The surface that this minibinder covers on the damage-inducible protein DinB from Blastopirellula has three parts: a short loop leaving a helix, a patch of aromatic and aliphatic side chains beside it, and an edge lined with glutamates. The target chain shown may be just one domain of the protein.

Target sequence: MSRILINQYVRWLEYEQDAHAKTLAALSAVPVEKQEEPEFKKAIRIMAHLAVARHKWMVRFGRALDMHTNFFPDDWTLDTLAAELAASHQLWEGYLGSVEEDAELGEYFEYVSSDASPCRSMIGDVVTQLFGHSWYHRGQVAMLVKMLGGEPAATDFVYWSREIIA

Starting binder: MSKLPFDYLAELGRYYPEKGGYVAKWLKRAFRKVIADPESSGEEKEIARELLRRVEEADERRKR

Co-folded model of the target and the binder:
Amino acid sequence: MSRILINQYVRWLEYEQDAHAKTLAALSAVPVEKQEEPEFKKAIRIMAHLAVARHKWMVRFGRALDMHTNFFPDDWTLDTLAAELAASHQLWEGYLGSVEEDAELGEYFEYVSSDASPCRSMIGDVVTQLFGHSWYHRGQVAMLVKMLGGEPAATDFVYWSREIIA
Amino acid sequence: MSKLPFDYLAELGRYYPEKGGYVAKWLKRAFRKVIADPESSGEEKEIARELLRRVEEADERRKR
């Protein structure tokens, strides 16, 4: 029974938790007077979308009840965002822990897209989407933080994964 | 590791019993684990058996 892919995805999920914590810290450190700017609200909305998208995949898997009517919430505080990212992380951590072997990641499942189209996806592609989607949007947030005069988080995977020796 | 609290798992089983495919597969797996786990209470096992039966019956209806 191979678990190489499962273990790699678990490792990537650990990275994601660290990357989101750093991104939240960078947003929190933006000067308070800049936190009312449209660019700051956009950065929060983008990160909120990450949390909602991650939750809705778990809804499609039957592992969560649908709590979100909006894919791009525009009224979240940093505290709400942090709580929702943590909640979605717990759901995904539990899901990946429930996968018994790599072969299950090659299975397909049917669902309805957000625009009501019937579709199907390979499970492993959904997990890949989770991570790629986060990288894409964290890049957007890093640029917005810089525009607001803040210091964007350095969330490159290699900065988390590498070990400094001697 | 994190696991779903039993009350939430039971709620999912009540909300999703007619879903097939991947949803049904994981629900059956989760309820079977509750039934087999010596740390589960008698009440939890009884509820899990009932919810497992509902998922299994829905699968049988889809095959007909």

All structures here are predicted, and every effect on binding is computed from them, not measured.

On the binder's first helix, Y8, E11, L12 and Y15 gather around target L65, and Y16, just past the helix, hydrogen-bonds to the backbone of target A64. On the second helix, Y22, V23 and W26 meet target F61, while K25 and R29 pair with the glutamates. Each variant is made from the best design so far, called the template, and compared with it.

Following Y22W, predicted affinity for the target decreases relative to the template. The tyrosine lies against target F61, Y95, F109 and I123 and hydrogen-bonds to Y95. The variant cannot be placed reliably, so its contacts are unknown, but a larger ring with no hydroxyl plausibly fits this patch less well.

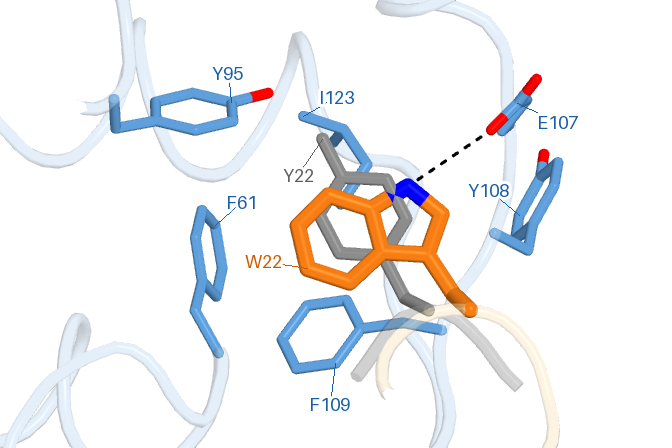
Y22W near target F61, Y95, F109 and I123, with the old side chain in gray, the new one in orange and target residues in blue. The close-ups each come from a single predicted structure, whose polar contacts are dashed; a bond that most other predictions lack is treated as absent in the text.

Taken on its own, R29L appears in the model to disfavor binding strongly. The arginine forms salt bridges with target E100 and E104 and a hydrogen bond to the backbone of target S98. A leucine side chain can make neither kind of bond, which probably explains why no dependable binding mode emerges.

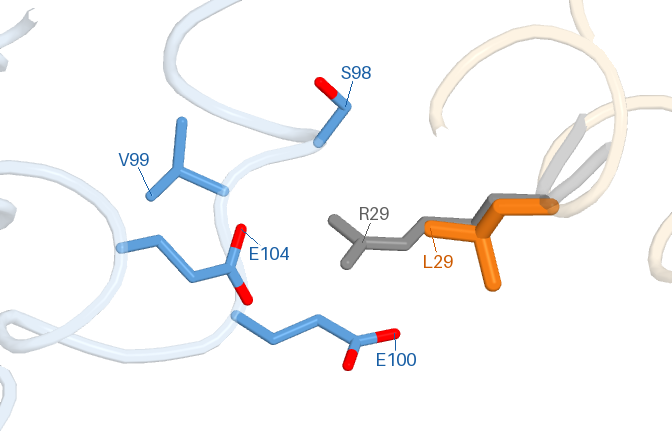
R29L, overlaid on the template's pose, with target S98, E100 and E104.

By the model's reckoning, the Y15K variant is a stronger binder than the template. Lysine rests on target L65 as tyrosine did, and binder Y22 now touches and hydrogen-bonds to target E104. A flexible, charged side chain may suit this lightly engaged position better than a ring. Y15K is carried forward.

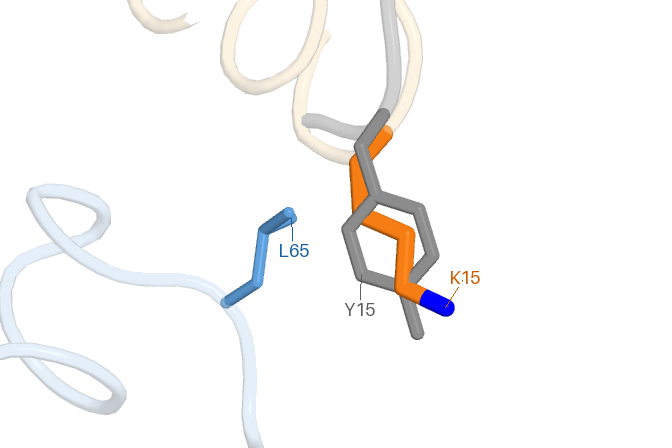
Y15K beside target L65.

Once Y16I/W26E is made, the predicted interaction is severely undermined. In the template, both aromatic residues cover target G62 and hydrogen-bond to the target backbone, Y16 at A64 and W26 at F61. Neither new side chain normally donates such a bond, but the variant's placement is uncertain and the two effects cannot be separated.

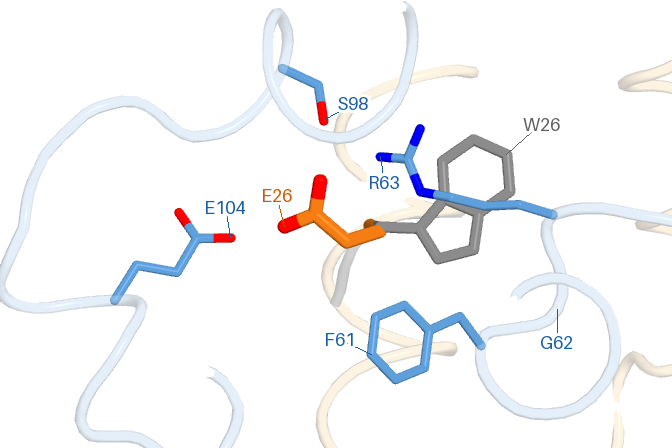
W26E, overlaid on the template's pose, with target F61, G62 and R63.

For Y16F/Y22V, the computed binding outlook is negative. Phenylalanine lacks the hydroxyl that binder Y16 offers to target A64, and valine is much shorter than the tyrosine spanning target F61, Y95, F109 and I123. Either loss could matter, and the modelled complex is too uncertain to tell.

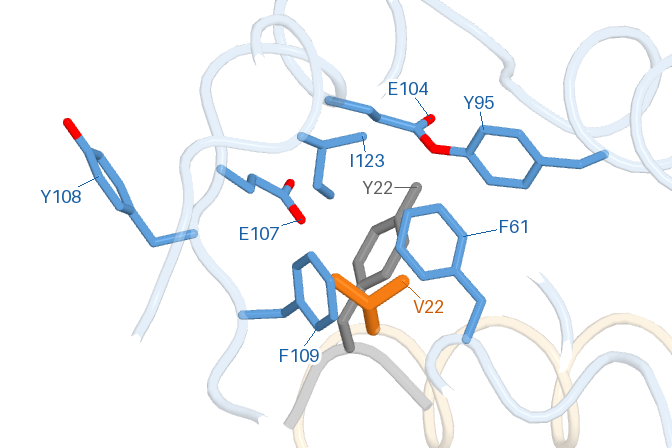
Y22V among target F61, Y95, E104, F109 and I123.

Predicted affinity falls sharply following W26I. The mutation removes the ring that lies on target G62 and R63, along with its hydrogen bond to the backbone of target F61, and the binder no longer docks convincingly. In this template, apparently, nothing makes up for the missing tryptophan.

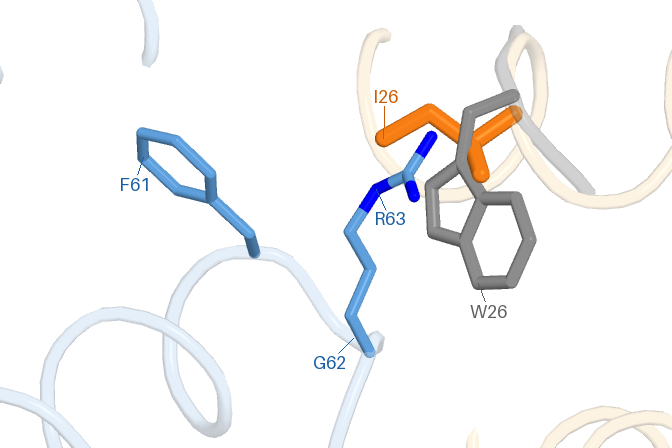
W26I, superposed on the template's pose, with target F61, G62 and R63.

By itself, R29Y is predicted to weigh heavily against binding. The template's arginine bonds to the backbone of target S98 and pairs with target E104, whereas the variant has no well-defined position. Tyrosine can donate a hydrogen bond but, like leucine, is uncharged, which suggests that charge matters at this acidic edge.

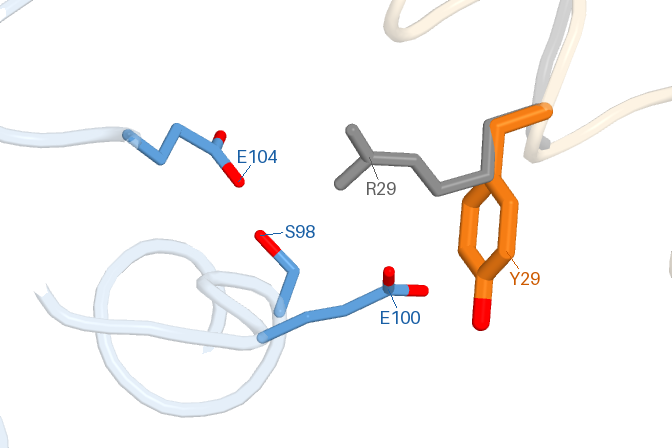
R29Y, superposed on the template's pose, with target S98, E100 and E104.

The model rates L12I/K15E a far weaker binder than the template. Binder L12 fits against target R63, A64 and L65, and binder K15 also touches L65; the new contacts cannot be read with confidence. Branching near the backbone may spoil the fit at position 12, or an added negative charge may be unwelcome on an acidic target.

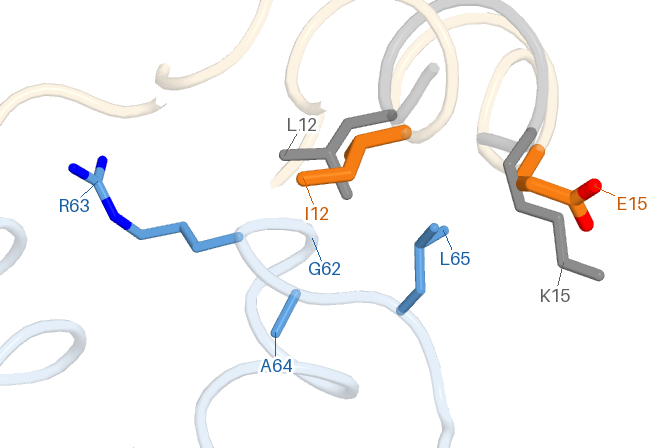
L12I/K15E along target G62, R63, A64 and L65.

With V23A in place, the modelled interaction is strengthened. Alanine keeps valine's contact with target F61, and binder K19 gains one with target G62. Meanwhile binder R29 loses its bond to the target S98 backbone and approaches the like charge of target R63, so the contacts do not clearly explain the gain. Perhaps a smaller side chain seats the helix more easily. V23A joins Y15K in the template.

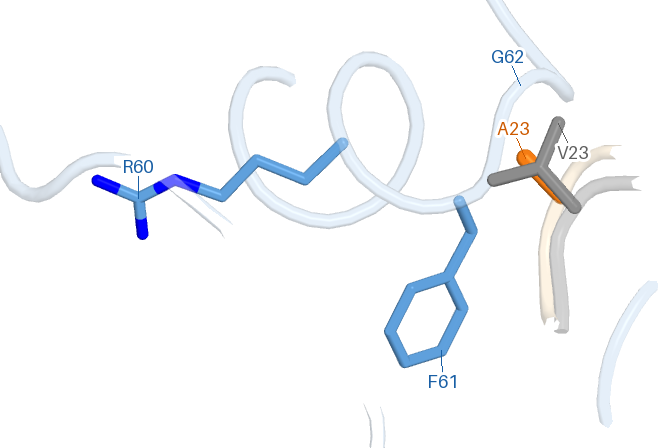
V23A next to target R60, F61 and G62.

The predicted binding outlook for W26I/A30D is strongly positive. Isoleucine keeps tryptophan's contact with target R63, though not with G62, and aspartate forms a salt bridge to R63 where alanine had no lasting contact. Binder L4 also reaches R63, while binder K19 leaves G62. Binder R29 escapes its repulsion with R63, regains the target S98 backbone and pairs with target E104.

Recall that W26I alone is predicted to be very costly in an earlier template. A reasonable inference is that isoleucine works once an acidic neighbor holds target R63, although V23A has also arrived since, and A30D is not tested alone. Both mutations are carried forward.

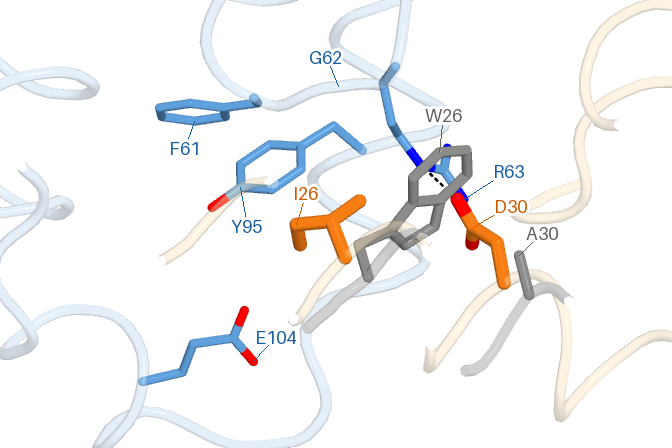
W26I/A30D with target F61, G62, R63 and E104.

Following the reversion K15Y, computed affinity decreases. Lysine by now only grazes target L65, and tyrosine makes fuller contact, but binder Y16 loses its contact with target G62 and binder A23 with target F61. Better packing at one spot seems to come at the expense of the binder's seating elsewhere.

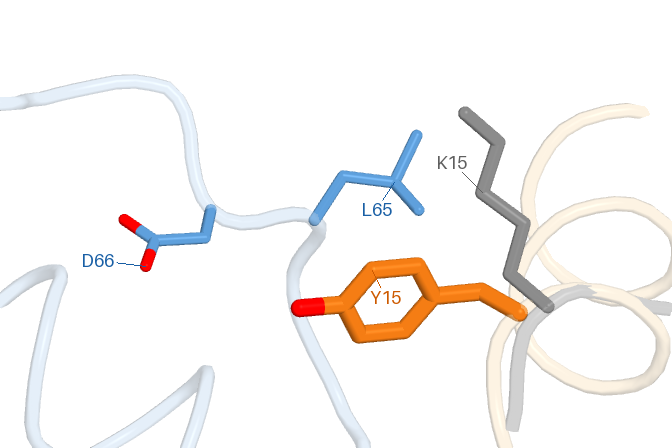
K15Y beside target L65 and D66.

Taken together, the mutations in E11D/R29Q appear to disfavor binding greatly in the model. The shorter aspartate scarcely reaches target L65. Glutamine merely brushes target S98, giving up arginine's hydrogen bonds there, its contact with target E100 and its salt bridge to target E104. Binder Y16 shifts from target G62 and A64 to L65, and binder Y22 loses its bond to E104, although binder K19 gains one to the target V59 backbone. The result agrees with the other replacements of R29, but E11D may contribute.

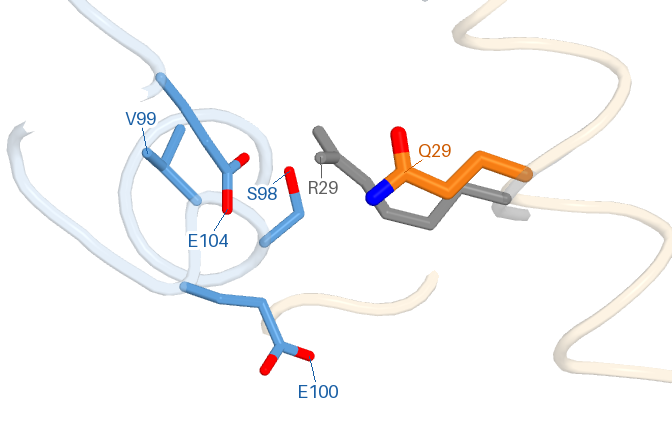
R29Q with target S98, E100 and E104.

As modelled, L12Y is a much weaker binder than the template. Tyrosine keeps leucine's contacts with target A64 and L65, trades R63 for G62, and adds a hydrogen bond to the target V59 backbone. However, binder Y16 loses both G62 and its bond to A64, and binder A23 leaves target F61. The larger ring probably crowds out its neighbor.

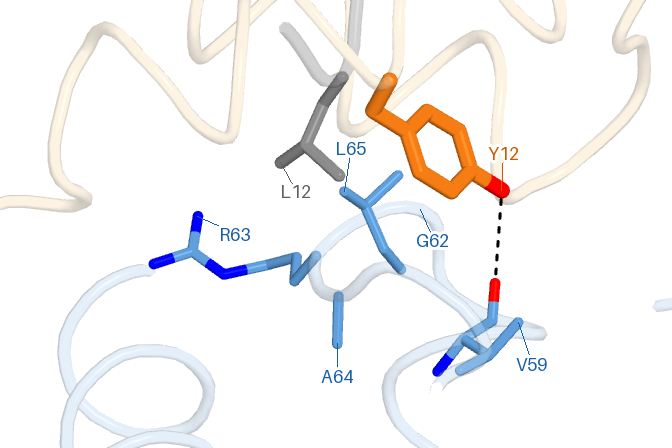
L12Y among target V59, G62, R63, A64 and L65.

Once I26V/D30Q is introduced, the computed interaction is greatly weakened. Both new residues touch target R63, but glutamine offers a neutral hydrogen bond in place of the salt bridge, and valine has less surface than isoleucine. Binder Y16 and A23 again lose their holds on target G62, A64 and F61. Either mutation could be responsible.

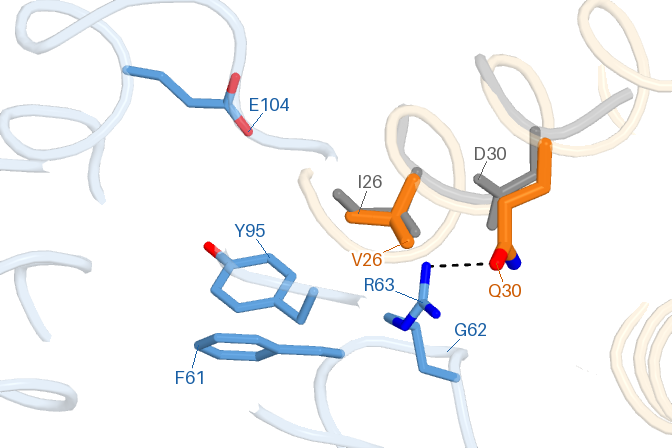
I26V/D30Q with target F61, G62 and R63.

Y8D has a strongly negative predicted binding outlook. Tyrosine lies across target A64 and L65 and hydrogen-bonds to the L65 backbone, whereas aspartate finds no stable partner, presumably being too short and polar. Binder L12 and K15 pick up contacts on the target loop, but binder Y16 loses its bond to A64 and binder A23 parts from target F61.

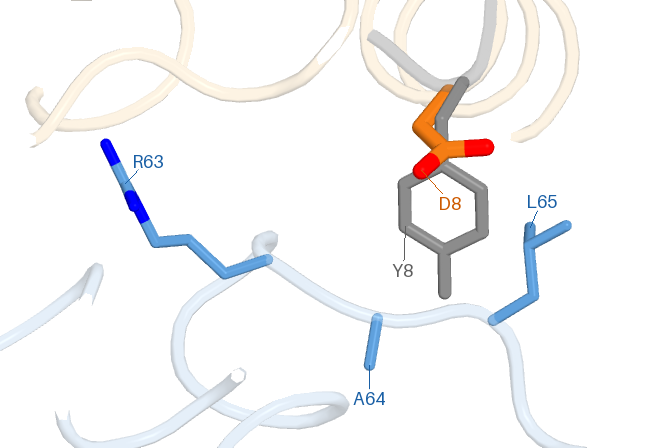
Y8D beside target R63, A64 and L65.

Expected affinity drops steeply following Y8F/A23N. Phenylalanine cannot make tyrosine's hydrogen bond to the target L65 backbone, and asparagine puts a larger, polar group where alanine meets target F61. Both are plausible costs, and no trustworthy arrangement of the complex is available to distinguish them.

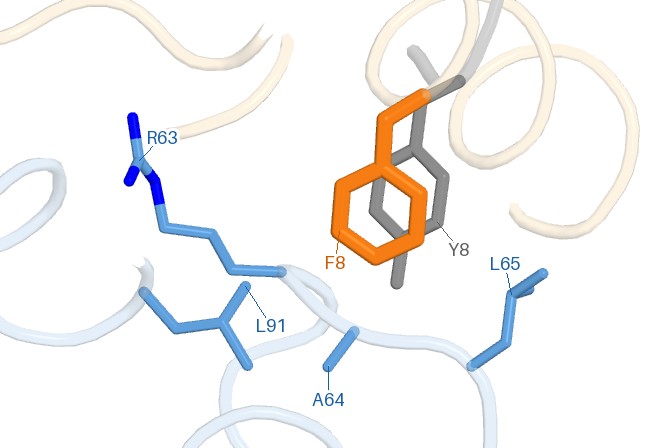
Y8F near target R63, A64, L65 and L91.

As a pair, L12F/Y22L is predicted to disfavor binding strongly. A ring replaces the leucine on target R63, A64 and L65, while position 22 gives up its ring and the means to hydrogen-bond to target Y95 and E104. Where this variant sits is unresolved. Crowding like that proposed for L12Y is possible, as is poorer coverage of the aromatic patch.

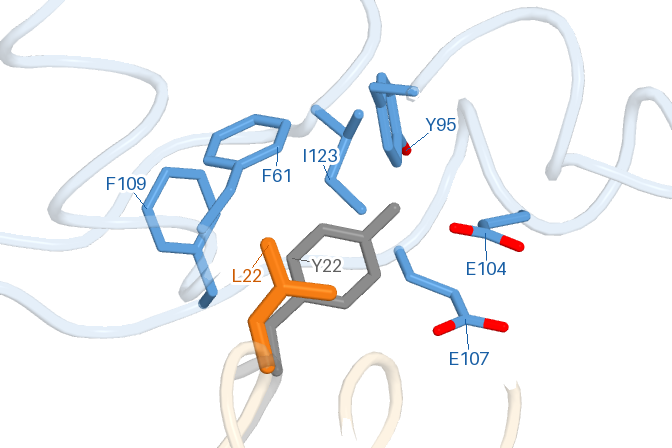
Y22L among target F61, Y95, E104, F109 and I123.

By the model's estimate, S2G/Y8D binds more weakly than the template. Glycine keeps serine's backbone hydrogen bond to target R63 but loses its contacts with target G97 and S98. Aspartate again fails to engage, and binder Y16 and A23 lose their usual contacts. The penalty is smaller than for Y8D alone, a difference the contacts do not explain.

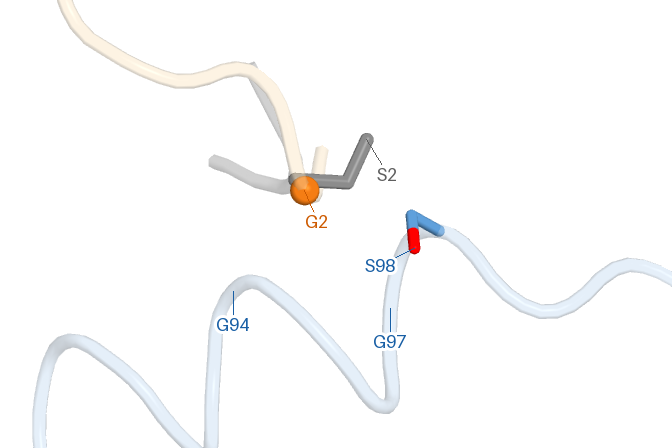
S2G near target G94, G97 and S98.

With K15I made, the predicted interaction is undermined. Both lysine and isoleucine only skim target L65, so the contacts offer no explanation. Together with the tyrosine comparisons, the result suggests that a hydrophobic side chain is less suitable here than lysine.

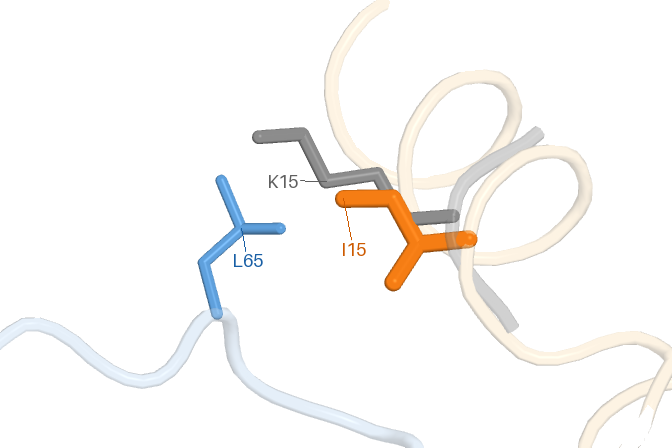
K15I beside target L65.

The best design overall therefore carries Y15K/V23A/W26I/A30D. It is predicted to bind far better than the starting design, and its interface is modelled with confidence.

Final binder: MSKLPFDYLAELGRKYPEKGGYAAKILKRDFRKVIADPESSGEEKEIARELLRRVEEADERRKR

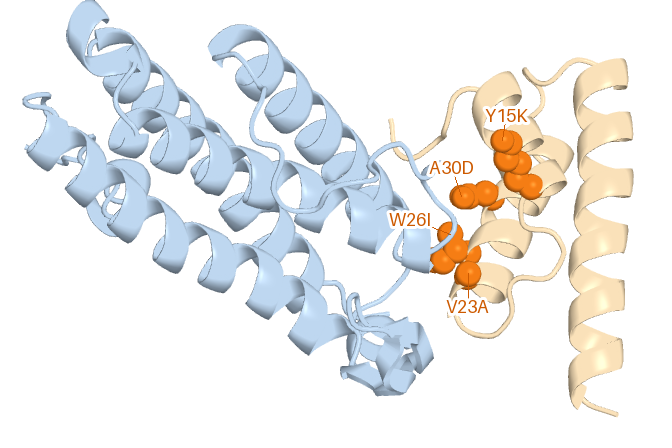
The whole final complex, with the target in pale blue, the binder in pale orange and the side chains changed by Y15K/V23A/W26I/A30D as orange spheres.

The predictions favor a binder that holds all three parts of this surface at once. Along the target loop from G62 to L65, they favor tyrosines at binder positions 8 and 16, which combine packing with hydrogen bonds to the target backbone, and a leucine between them at 12. Target R63 is best served by an aspartate at binder position 30 together with an isoleucine at 26. On the patch formed by target F61, Y95, F109 and I123, the preferred binder residues are tyrosine at 22 and a small alanine at 23. The acidic edge calls for arginine at binder position 29, reaching target S98 and E104; binder K25 also pairs with target E107, though it is never varied. At binder position 15, lysine is preferred to tyrosine or isoleucine.

The same predictions argue against neutral replacements for binder R29, a short acid at 8, larger rings at 12 or 22, and removing W26 without supporting changes nearby. They also warn against gaining a local contact at the cost of those made by binder Y16 and A23, whose loss repeatedly accompanies weaker predicted binding.